# Designing a nanobody against a Treponema CRM domain-containing protein

The target is a CRM domain-containing protein from Treponema.

Target sequence: MIELTSKQRKILERHAQPLNPLAQIGKERFNEEQAAQISRLLDEHELVKVRYNIVRNMAEGENATDLKRELDKLIEQYTNSTHVRTIGNVAVFYRAAKEPENRKFEKELSKA

Starting nanobody, numbered sequentially along the chain: EVQLVESGGGLVQAGGSLRLSCVASGINSIMLLMAWYRQPPGNERDWVATIRIFTTKYADSVKGRFTVSRDNAKNTLYLQMNSLEPEDTATYYCWDGILQIWGQGTLVTVSS

Co-folded model of the target and the binder:
């Protein structure tokens, strides 16, 4: 995974804004199969929105923000991607495509 | 379909130790948010400890004596209880914060 500057994050967030979430973390929890699904979406799209449905029914005494931050990190680790931003219950992840010819954002990010 | 089953309770002398187990059946995923609660006889259910993806928290009354751990391969949550006191006598419950379900409980009795 790569570290992003604030300017790079803004670039990716703008590109992500019109996208619909393509994956979600629901009541069935996060597992390796869901991680593989997200990884395949990242290979195809490089930017993927993931909806966190599990935080809607937060546990007594727990802070939804803390759980989302830990889930952001967990997904980064399992998909080898970079968390861009989470707003509300929607998280954005970035990973450059393996094939250089499929990379949509690399030049723009390098100029930032 | 998902069930939580606690075990490991029993009678123990003050100063002793017990290890409780909570097996989650019907799901094979990473435990995102789990907790232990206890209900002393004739009292309300009290929070004991919480385990998230990367963080564990404890009630002040059990800090240093109790340790929560998990084995994701076995879908099992553990509560190691050391230096037990008569005030720890309670029915102990496992709780899944994502599914908001409870186990049926396991009784721990600490005698002086």
């Amino acid at each position: 995974m790569i570290e992003l500057t604030s300017k790079q994050r803004k670039i990716l967030e703008r590109h992500a804004q019109p996208l619909n979430p393509l994956a979600q973390i629901g009541k069935e929890r996060f597992n390796e199969e869901q991680a593989a699904q997200i990884s395949r979406l990242l290979d195809e799209h490089e930017l993927v929105k993931v909806r966190y449905n599990i935080v809607r029914n937060m546990a007594e005494g727990e802070n939804a923000t803390d759980l989302k931050r830990e889930l952001d990190k967990l997904i980064e680790q399992y998909t080898n991607s970079t968390h861009v931003r989470t707003i509300g219950n929607v998280a954005v992840f970035y990973r450059a495509a393996k094939e250089p010819e499929n990379r949509k954002f690399e030049k723009e990010l390098s100029k930032a | 379909e998902v069930q939580l089953v606690e075990s490991g309770g029993g009678l123990v002398q003050a100063g002793g130790s017990l290890r409780l187990s909570c097996v989650a059946s019907g799901i094979n995923s990473i435990m995102l948010l789990m907790a232990w609660y206890r209900q002393p006889p004739g009292n309300e259910r009290d929070w004991v400890a919480t385990i998230r993806i990367f963080t564990t928290k404890y009630a002040d009354s059990v800090k240093g004596r109790f340790t929560v751990s998990r084995d994701n391969a076995k879908n099992t949550l553990y509560l190691q209880m050391n230096s037990l006191e008569p005030e720890d006598t309670a029915t102990y419950y496992c709780w899944d914060g994502i599914l908001q379900i409870w186990g049926q409980g396991t009784l721990v009795t600490v005698s002086s």

All structures and changes in binding described here are computational predictions rather than experimental observations.

## 1. L33R + I53L

The binder's Leu33, in CDR1, rests against target Met58 and Glu62. Its Ile53, in CDR2, touches target Glu70, Leu71 and Leu74 and hydrogen-bonds to Glu70 through its backbone.

The variant badly underperforms the starting design in silico, so that design remains the parent sequence. No reliable binding pose emerges. A charge beside Met58 or a reshaped side chain at 53 could spoil the fit.

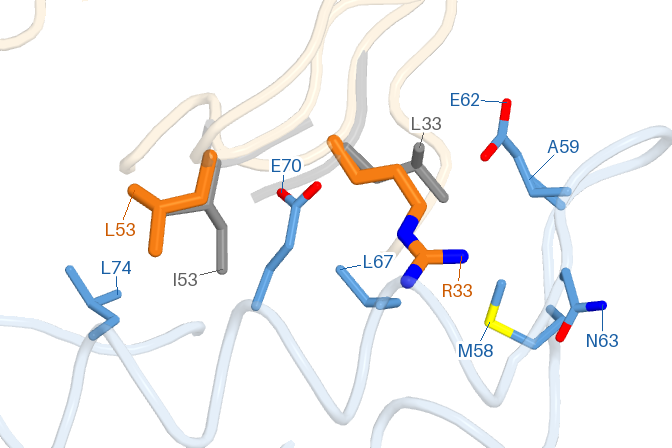
I53L and L33R laid onto the earlier pose near target Met58, Glu62, Glu70 and Leu74, with old side chains gray, new ones orange and target residues blue. These views use one predicted model apiece and draw its polar contacts as dashes; the text goes by what most predictions agree on, which may be fewer bonds.

## 2. I27M + F54H

In CDR1, Ile27 leans on target Arg29. In CDR2, Phe54 covers target Glu70, Lys73 and Leu74, with a backbone hydrogen bond to Glu70.

In silico, this pair underperforms the parent sequence by a wide margin and is dropped. The nanobody cannot be placed with confidence. Histidine may be too polar to cover Leu74, although the methionine could also contribute.

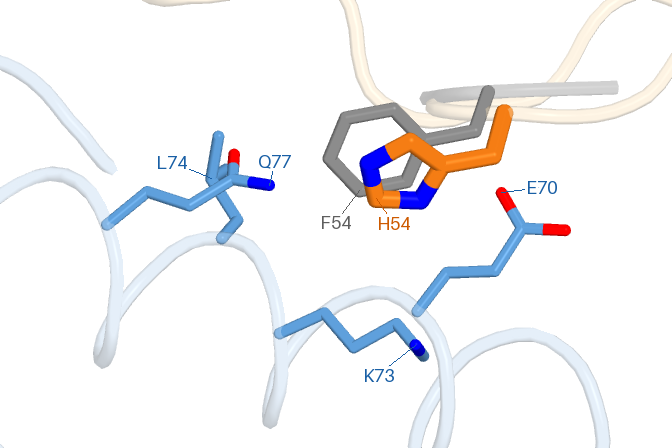
F54H beside target Glu70, Lys73, Leu74 and Gln77.

## 3. L99E

Leu99, in CDR3, lies against target Lys27. Swapping it for glutamate gives a variant that outperforms in silico and becomes the parent sequence.

Glu99 only grazes target Lys27 and Arg29, so longer-range attraction to those positive charges is a plausible explanation. Elsewhere, binder Ser29 gains a hydrogen bond to the target's Phe30 backbone, and binder Arg52 and Lys57 form salt bridges with target Asp66 and Glu62, respectively. Binder Leu33 and Trp95 give up some packing.

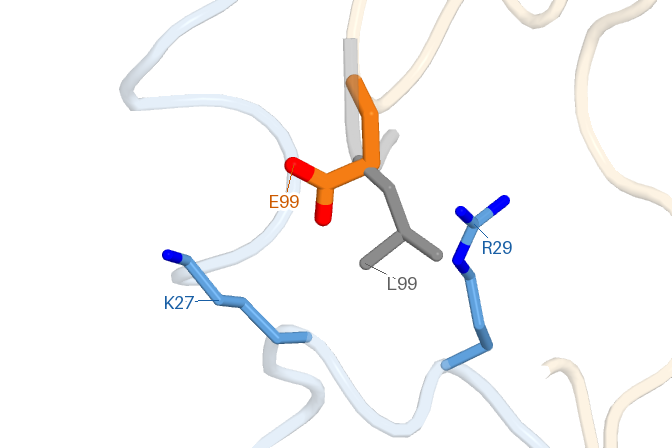
L99E with target Lys27 and Arg29.

## 4. L33I + R52P

Binder Leu33 now only brushes target Met58. Arg52, in CDR2, hydrogen-bonds to target Asn63 and forms salt bridges with Asp66 and Glu70.

The variant underperforms severely in silico and is discarded. It has no dependable pose to inspect, but proline removes the charge and restricts the backbone, which may distort CDR2.

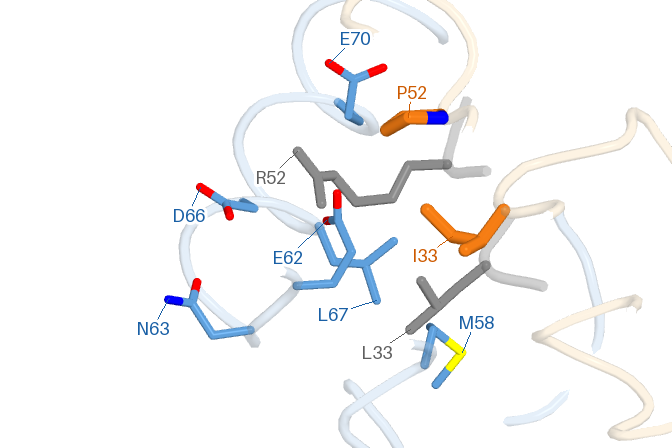
R52P and L33I near target Met58, Asn63, Asp66 and Glu70.

## 5. R52L + I98G

Here leucine replaces the same arginine, the partner of target Asn63, Asp66 and Glu70. Glycine replaces CDR3's Ile98, which touches target Arg29 and Ile54.

Together they outperform the parent sequence in silico, and both are carried forward. The pose shifts, with Leu52 lying against target Glu62, Asp66 and Glu70, and Gly98 skimming target Lys27 through Arg29. Binder Leu32 gains a backbone-to-backbone hydrogen bond with target Glu28, while binder Lys57 loses its salt bridge. The arginine's charge appears dispensable, perhaps because the smaller side chains let the loops settle differently.

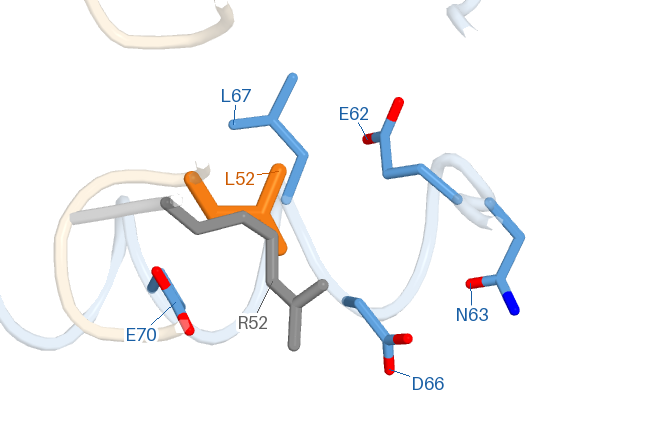
R52L among target Glu62, Asn63, Asp66, Leu67 and Glu70.

## 6. I30N + T50K

Ile30, in CDR1, pairs its backbone with that of target Phe30 and nestles against target Leu74 and Tyr78. Thr50, in CDR2, touches target Ala59 and Glu62 and hydrogen-bonds to the Glu60 backbone.

This combination underperforms in silico and is not kept. In a shifted pose, Asn30 touches target Arg29 and bonds to the Lys27 backbone, while Lys50 reaches target Asn63 and Asp66. These polar contacts probably fail to replace Ile30's hydrophobic packing and backbone pairing.

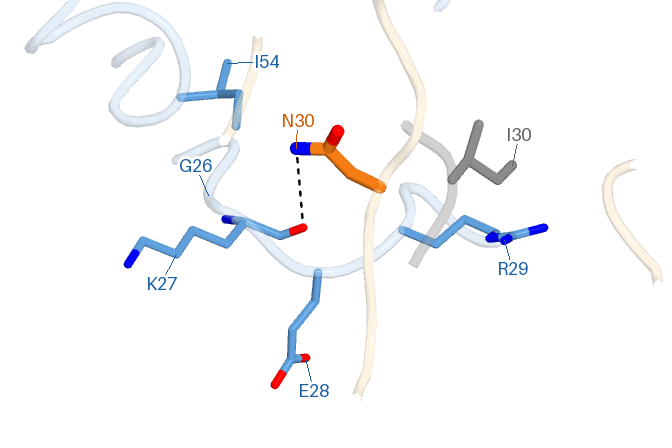
I30N near target Lys27, Glu28 and Arg29, with the old binder laid onto the new pose.

## 7. I53K

Binder Ile53 sits against Glu70, Leu71 and Leu74 on a target helix. With lysine there, the design underperforms heavily in silico, and isoleucine stays.

Lys53 keeps the backbone hydrogen bond to Glu70 but packs only against Leu74. Binder Glu99 gains a salt bridge with target Arg29, while binder Leu32 lets go of target Glu28. The likely problem is a flexible, charged side chain on a leucine-lined surface, despite the acidic residue nearby.

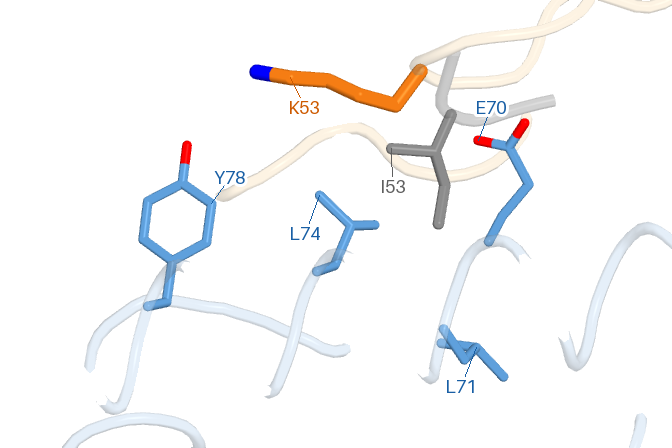
I53K facing target Glu70, Leu71, Leu74 and Tyr78.

## 8. I27D + S29G

CDR1 residues Ile27 and Ser29 both touch target Arg29, and the serine also hydrogen-bonds to target Asn31. The double mutant outperforms in silico and takes over as the parent sequence.

Asp27 and Gly29 make only glancing contact with the target. Binder Met31, Leu32 and Leu33 gain packing against target Arg29, Ile54 and Leu67, respectively, as Leu32 leaves target Glu28 and Arg29. Glycine may let the loop rearrange, and aspartate may suit the nearby positive charge, but neither mutation is tested alone.

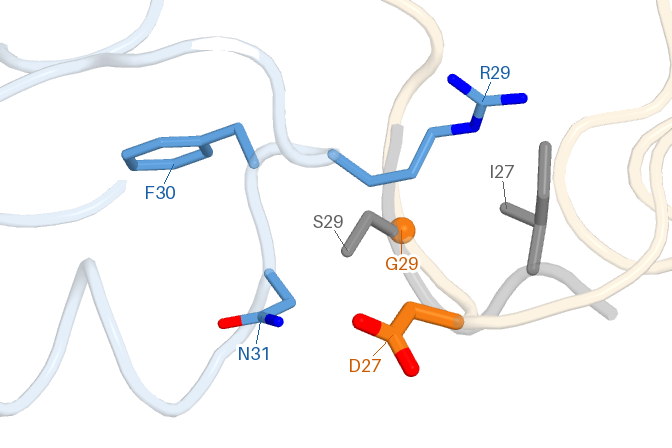
S29G and I27D beside target Arg29, Phe30 and Asn31.

## 9. L32S + L52W

Leu32, in CDR1, contacts target Ile54 and Leu71, while binder Leu52 lies across target Asp66, Leu67 and Glu70.

The result is a large underperformance in silico, leaving the parent sequence unchanged. No convincing pose is found. Serine would give up hydrophobic contact and tryptophan may crowd the helix, so either could be responsible.

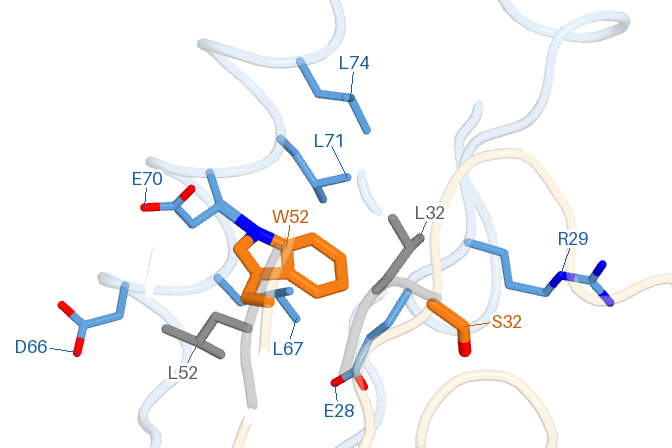
L52W and L32S near target Asp66, Leu67, Glu70 and Leu71.

## 10. T55H + D96L

Thr55, in CDR2, touches and hydrogen-bonds to target Glu70. Asp96, in CDR3, forms a salt bridge with target Arg29.

Against the parent sequence, the variant underperforms in silico and is set aside. His55 still bonds to Glu70 and also touches target Asp66, whereas Leu96 trades the salt bridge for contact with target Glu28. The lost charge pair is a reasonable suspect, though binder Ile30 also stops packing against target Phe30.

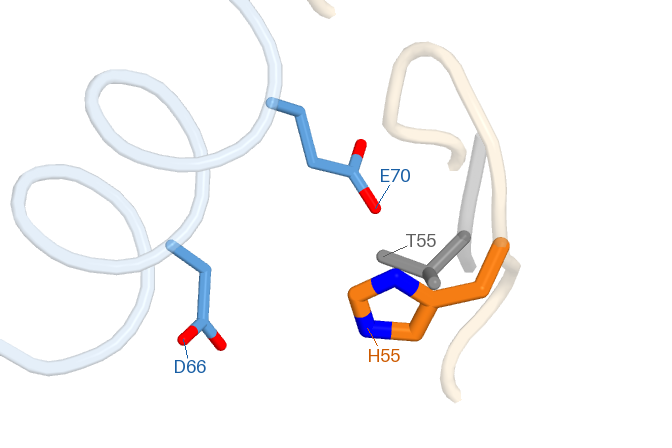
T55H with target Asp66 and Glu70.

## 11. I53K + F54L

Binder Ile53 now touches target Leu67, Glu70, Leu71 and Leu74, and its neighbor Phe54 covers target Glu70, Lys73 and Leu74. Both backbones hydrogen-bond to Glu70.

Mutating the two makes the design underperform drastically in silico, and neither change is kept. The pose is too uncertain to interpret. Lys53 is damaging alone in variant 7, so this says little about Leu54.

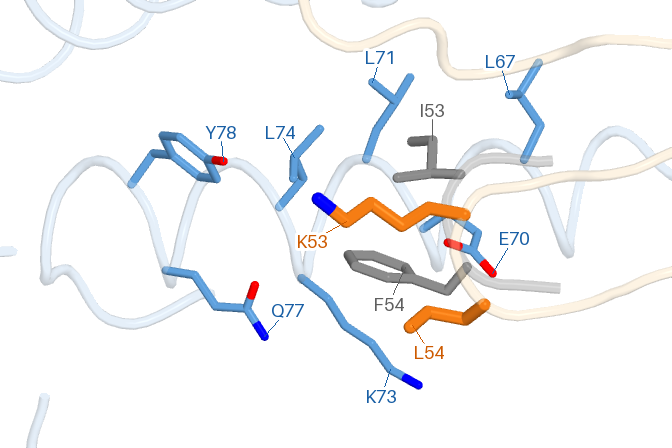
I53K and F54L along target Leu67, Glu70, Leu71, Lys73 and Leu74.

## 12. I30T + L52F

Binder Ile30 contacts target Phe30, Leu74 and Tyr78 and pairs with the Phe30 backbone. Binder Leu52 meets target Asp66, Leu67 and Glu70.

In silico the variant greatly underperforms, so both residues stay as they are. Without a trustworthy pose, the explanation is tentative: threonine may be too small and polar for the hydrophobic patch, and phenylalanine, like tryptophan, may be too bulky at 52.

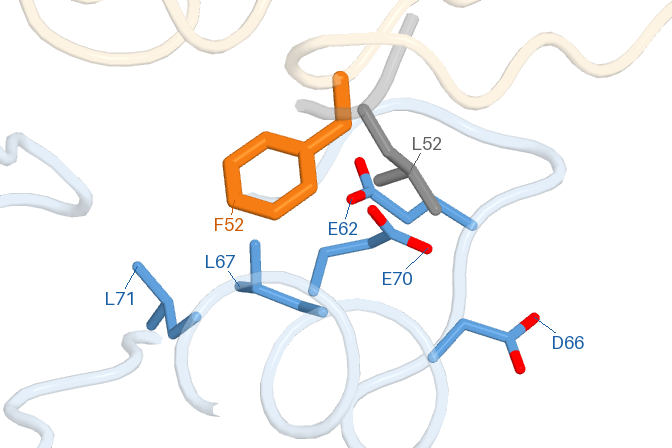
L52F near target Asp66, Leu67, Glu70 and Leu71.

## 13. I53L + G98I

Binder Ile53 fits among target Leu67, Glu70, Leu71 and Leu74, while binder Gly98 scarcely reaches target Lys27 and Ile54. This pair underperforms sharply in silico and is dropped.

Leu53 retains the backbone bond to Glu70, but its packing shrinks to Leu74. Ile98 contacts target Ile54 and Leu67, while binder Leu32 loses target Ile54 and binder Ile30 loses its hold on target Phe30. Isoleucine's branching probably matters at 53, and the restored bulk at 98 may displace CDR1.

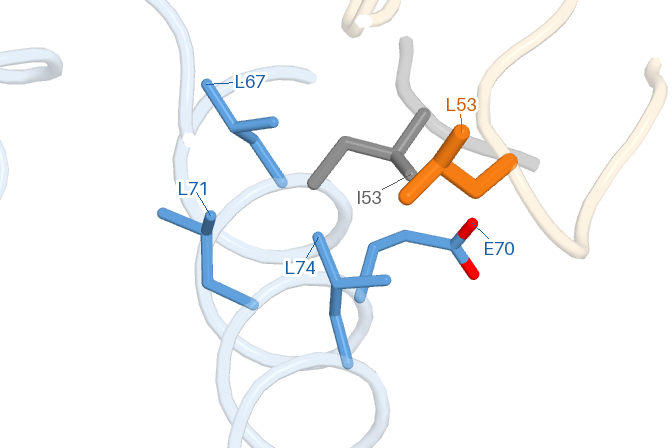
I53L against target Leu67, Glu70, Leu71 and Leu74.

## 14. G29L + Q100N

Binder Gly29 lightly brushes target Arg29, Phe30 and Asn31, and Gln100, in CDR3, just reaches target Asn57. The variant underperforms by a long way in silico and is not adopted.

Leu29 rests on target Arg29, and Asn100 finds no lasting partner. Binder Leu33 and Glu99 lose their packing against target Leu67 and Lys27, respectively. These modest changes do not explain so large a drop, though CDR1 may benefit from glycine's flexibility.

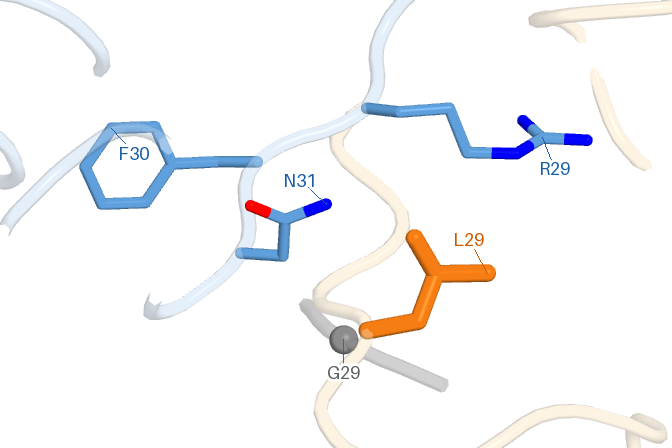
G29L next to target Arg29, Phe30 and Asn31.

## 15. T55A

Binder Thr55 lies against target Glu70 and hydrogen-bonds to it. Trimmed to alanine, it yields a design that underperforms in silico, so threonine is retained.

Ala55 offers Glu70 only a backbone hydrogen bond, and binder Ile30 loses its packing against target Phe30. This single mutation suggests that threonine's hydroxyl and close fit are useful here.

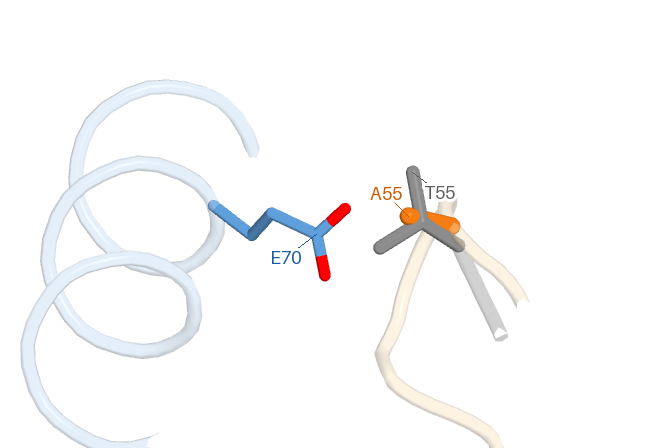
T55A beside target Glu70.

## 16. L33F + T50R

Binder Leu33 touches target Met58 and Leu67, while binder Thr50 now has no consistent contact. In silico, the variant roughly matches the parent sequence, which stays in place.

Phe33 keeps Met58 and exchanges Leu67 for target Asn63. Arg50 hydrogen-bonds to Asn63 and forms a salt bridge with target Asp66. The cost of stripping water from these groups may cancel the gain, or the mutations may offset each other.

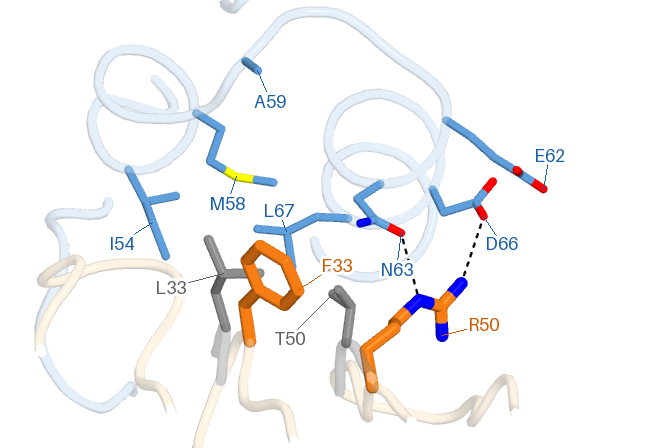
L33F and T50R near target Met58, Asn63, Asp66 and Leu67.

## 17. K57T + G98I

Lys57, in CDR2, now forms a salt bridge with target Asp66, and binder Gly98 sits at the fringe of target Lys27 and Ile54. The combination underperforms in silico and is discarded.

Thr57 makes no stable contact. Ile98 reaches target Ile54, but binder Ile30, Met31 and Leu33 each lose some packing. Both the missing salt bridge and a disturbance of CDR1, as in variant 13, could contribute.

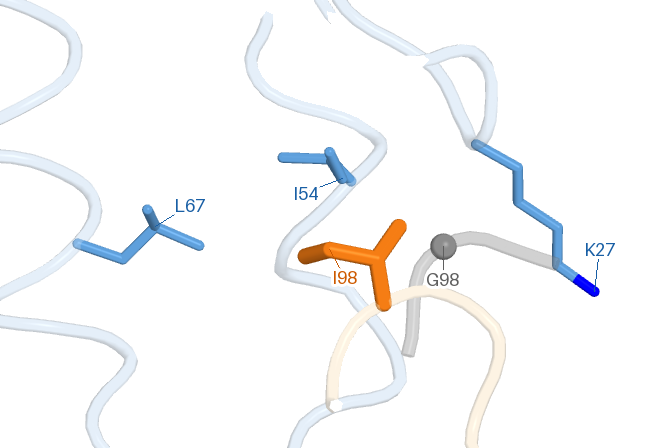
G98I with target Lys27, Ile54 and Leu67.

## 18. L32F + K57A

Binder Leu32 lies against target Ile54 and Leu71, and binder Lys57 pairs with target Asp66. Replacing both produces a steep underperformance in silico, so the parent sequence stands.

Phe32 reaches target Ile25, Phe30, Leu67 and Leu71, while Ala57 has no persistent partner. Binder Ile30 and Leu33 lose some packing, and binder Asp96 loses its salt bridge with target Arg29. The larger ring may wedge itself in at its neighbors' expense, compounding the loss of Lys57.

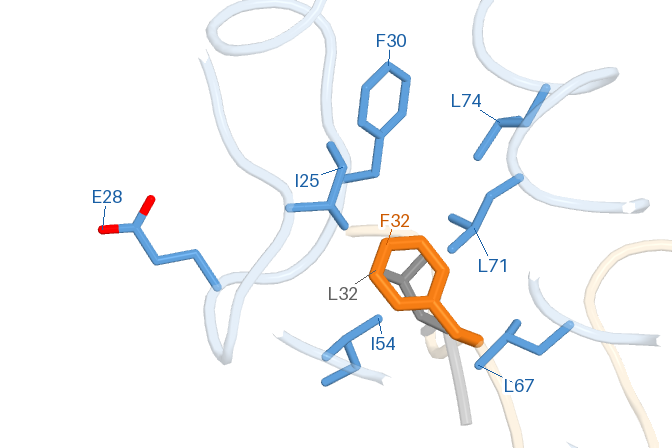
L32F among target Ile25, Phe30, Ile54, Leu67 and Leu71.

## The best design and what the target favors

The best design is variant 8, which carries I27D + S29G + R52L + I98G + L99E. It far outperforms the starting nanobody in silico, and its interface is predicted with confidence.

Final sequence: EVQLVESGGGLVQAGGSLRLSCVASGDNGIMLLMAWYRQPPGNERDWVATILIFTTKYADSVKGRFTVSRDNAKNTLYLQMNSLEPEDTATYYCWDGGEQIWGQGTLVTVSS

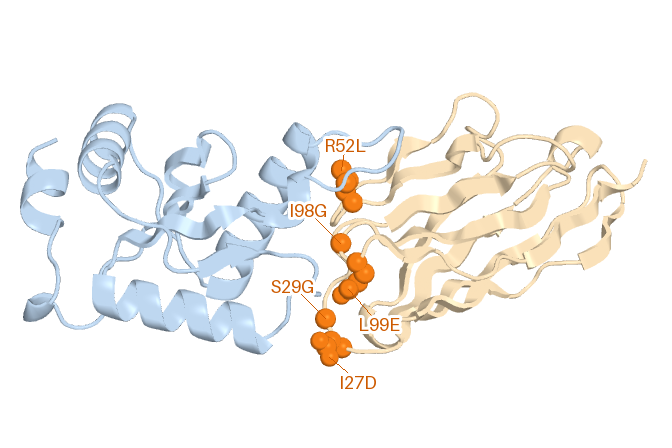
The whole final complex, with the target pale blue, the binder pale orange and side chains that differ from the start as orange spheres.

The predictions favor a closely fitted hydrophobic interface built from CDR1 and CDR2. Binder Ile30 pairs with the target's Phe30 backbone and covers target Leu74 and Tyr78, while binder Leu32 and Leu33 meet target Ile54, Met58, Leu67 and Leu71. Binder Leu52, Ile53 and Phe54 lie along the target helix around Glu70, with backbone hydrogen bonds from 53 and 54. The evidence is clearest for isoleucine at 53, since the other positions change only in pairs.

Around this center, the predictions favor complementary polar groups: binder Thr55 for target Glu70, binder Lys57 for target Asp66, and acidic binder residues at 96, 99 and possibly 27 near target Lys27 and Arg29. Glycines at binder positions 29 and 98 accompany improvements, perhaps by giving the loops room to settle.

Lysine at binder position 53 and alanine at 55 each weaken predicted binding on their own. Paired mutations also argue against polar residues at 30 or 32, proline at 52, aromatic rings at 32 or 52, leucine at 53, and bulk at 29 or 98. Above all, the predictions favor preserving the fit of CDR1 and CDR2 over adding contacts that disturb it.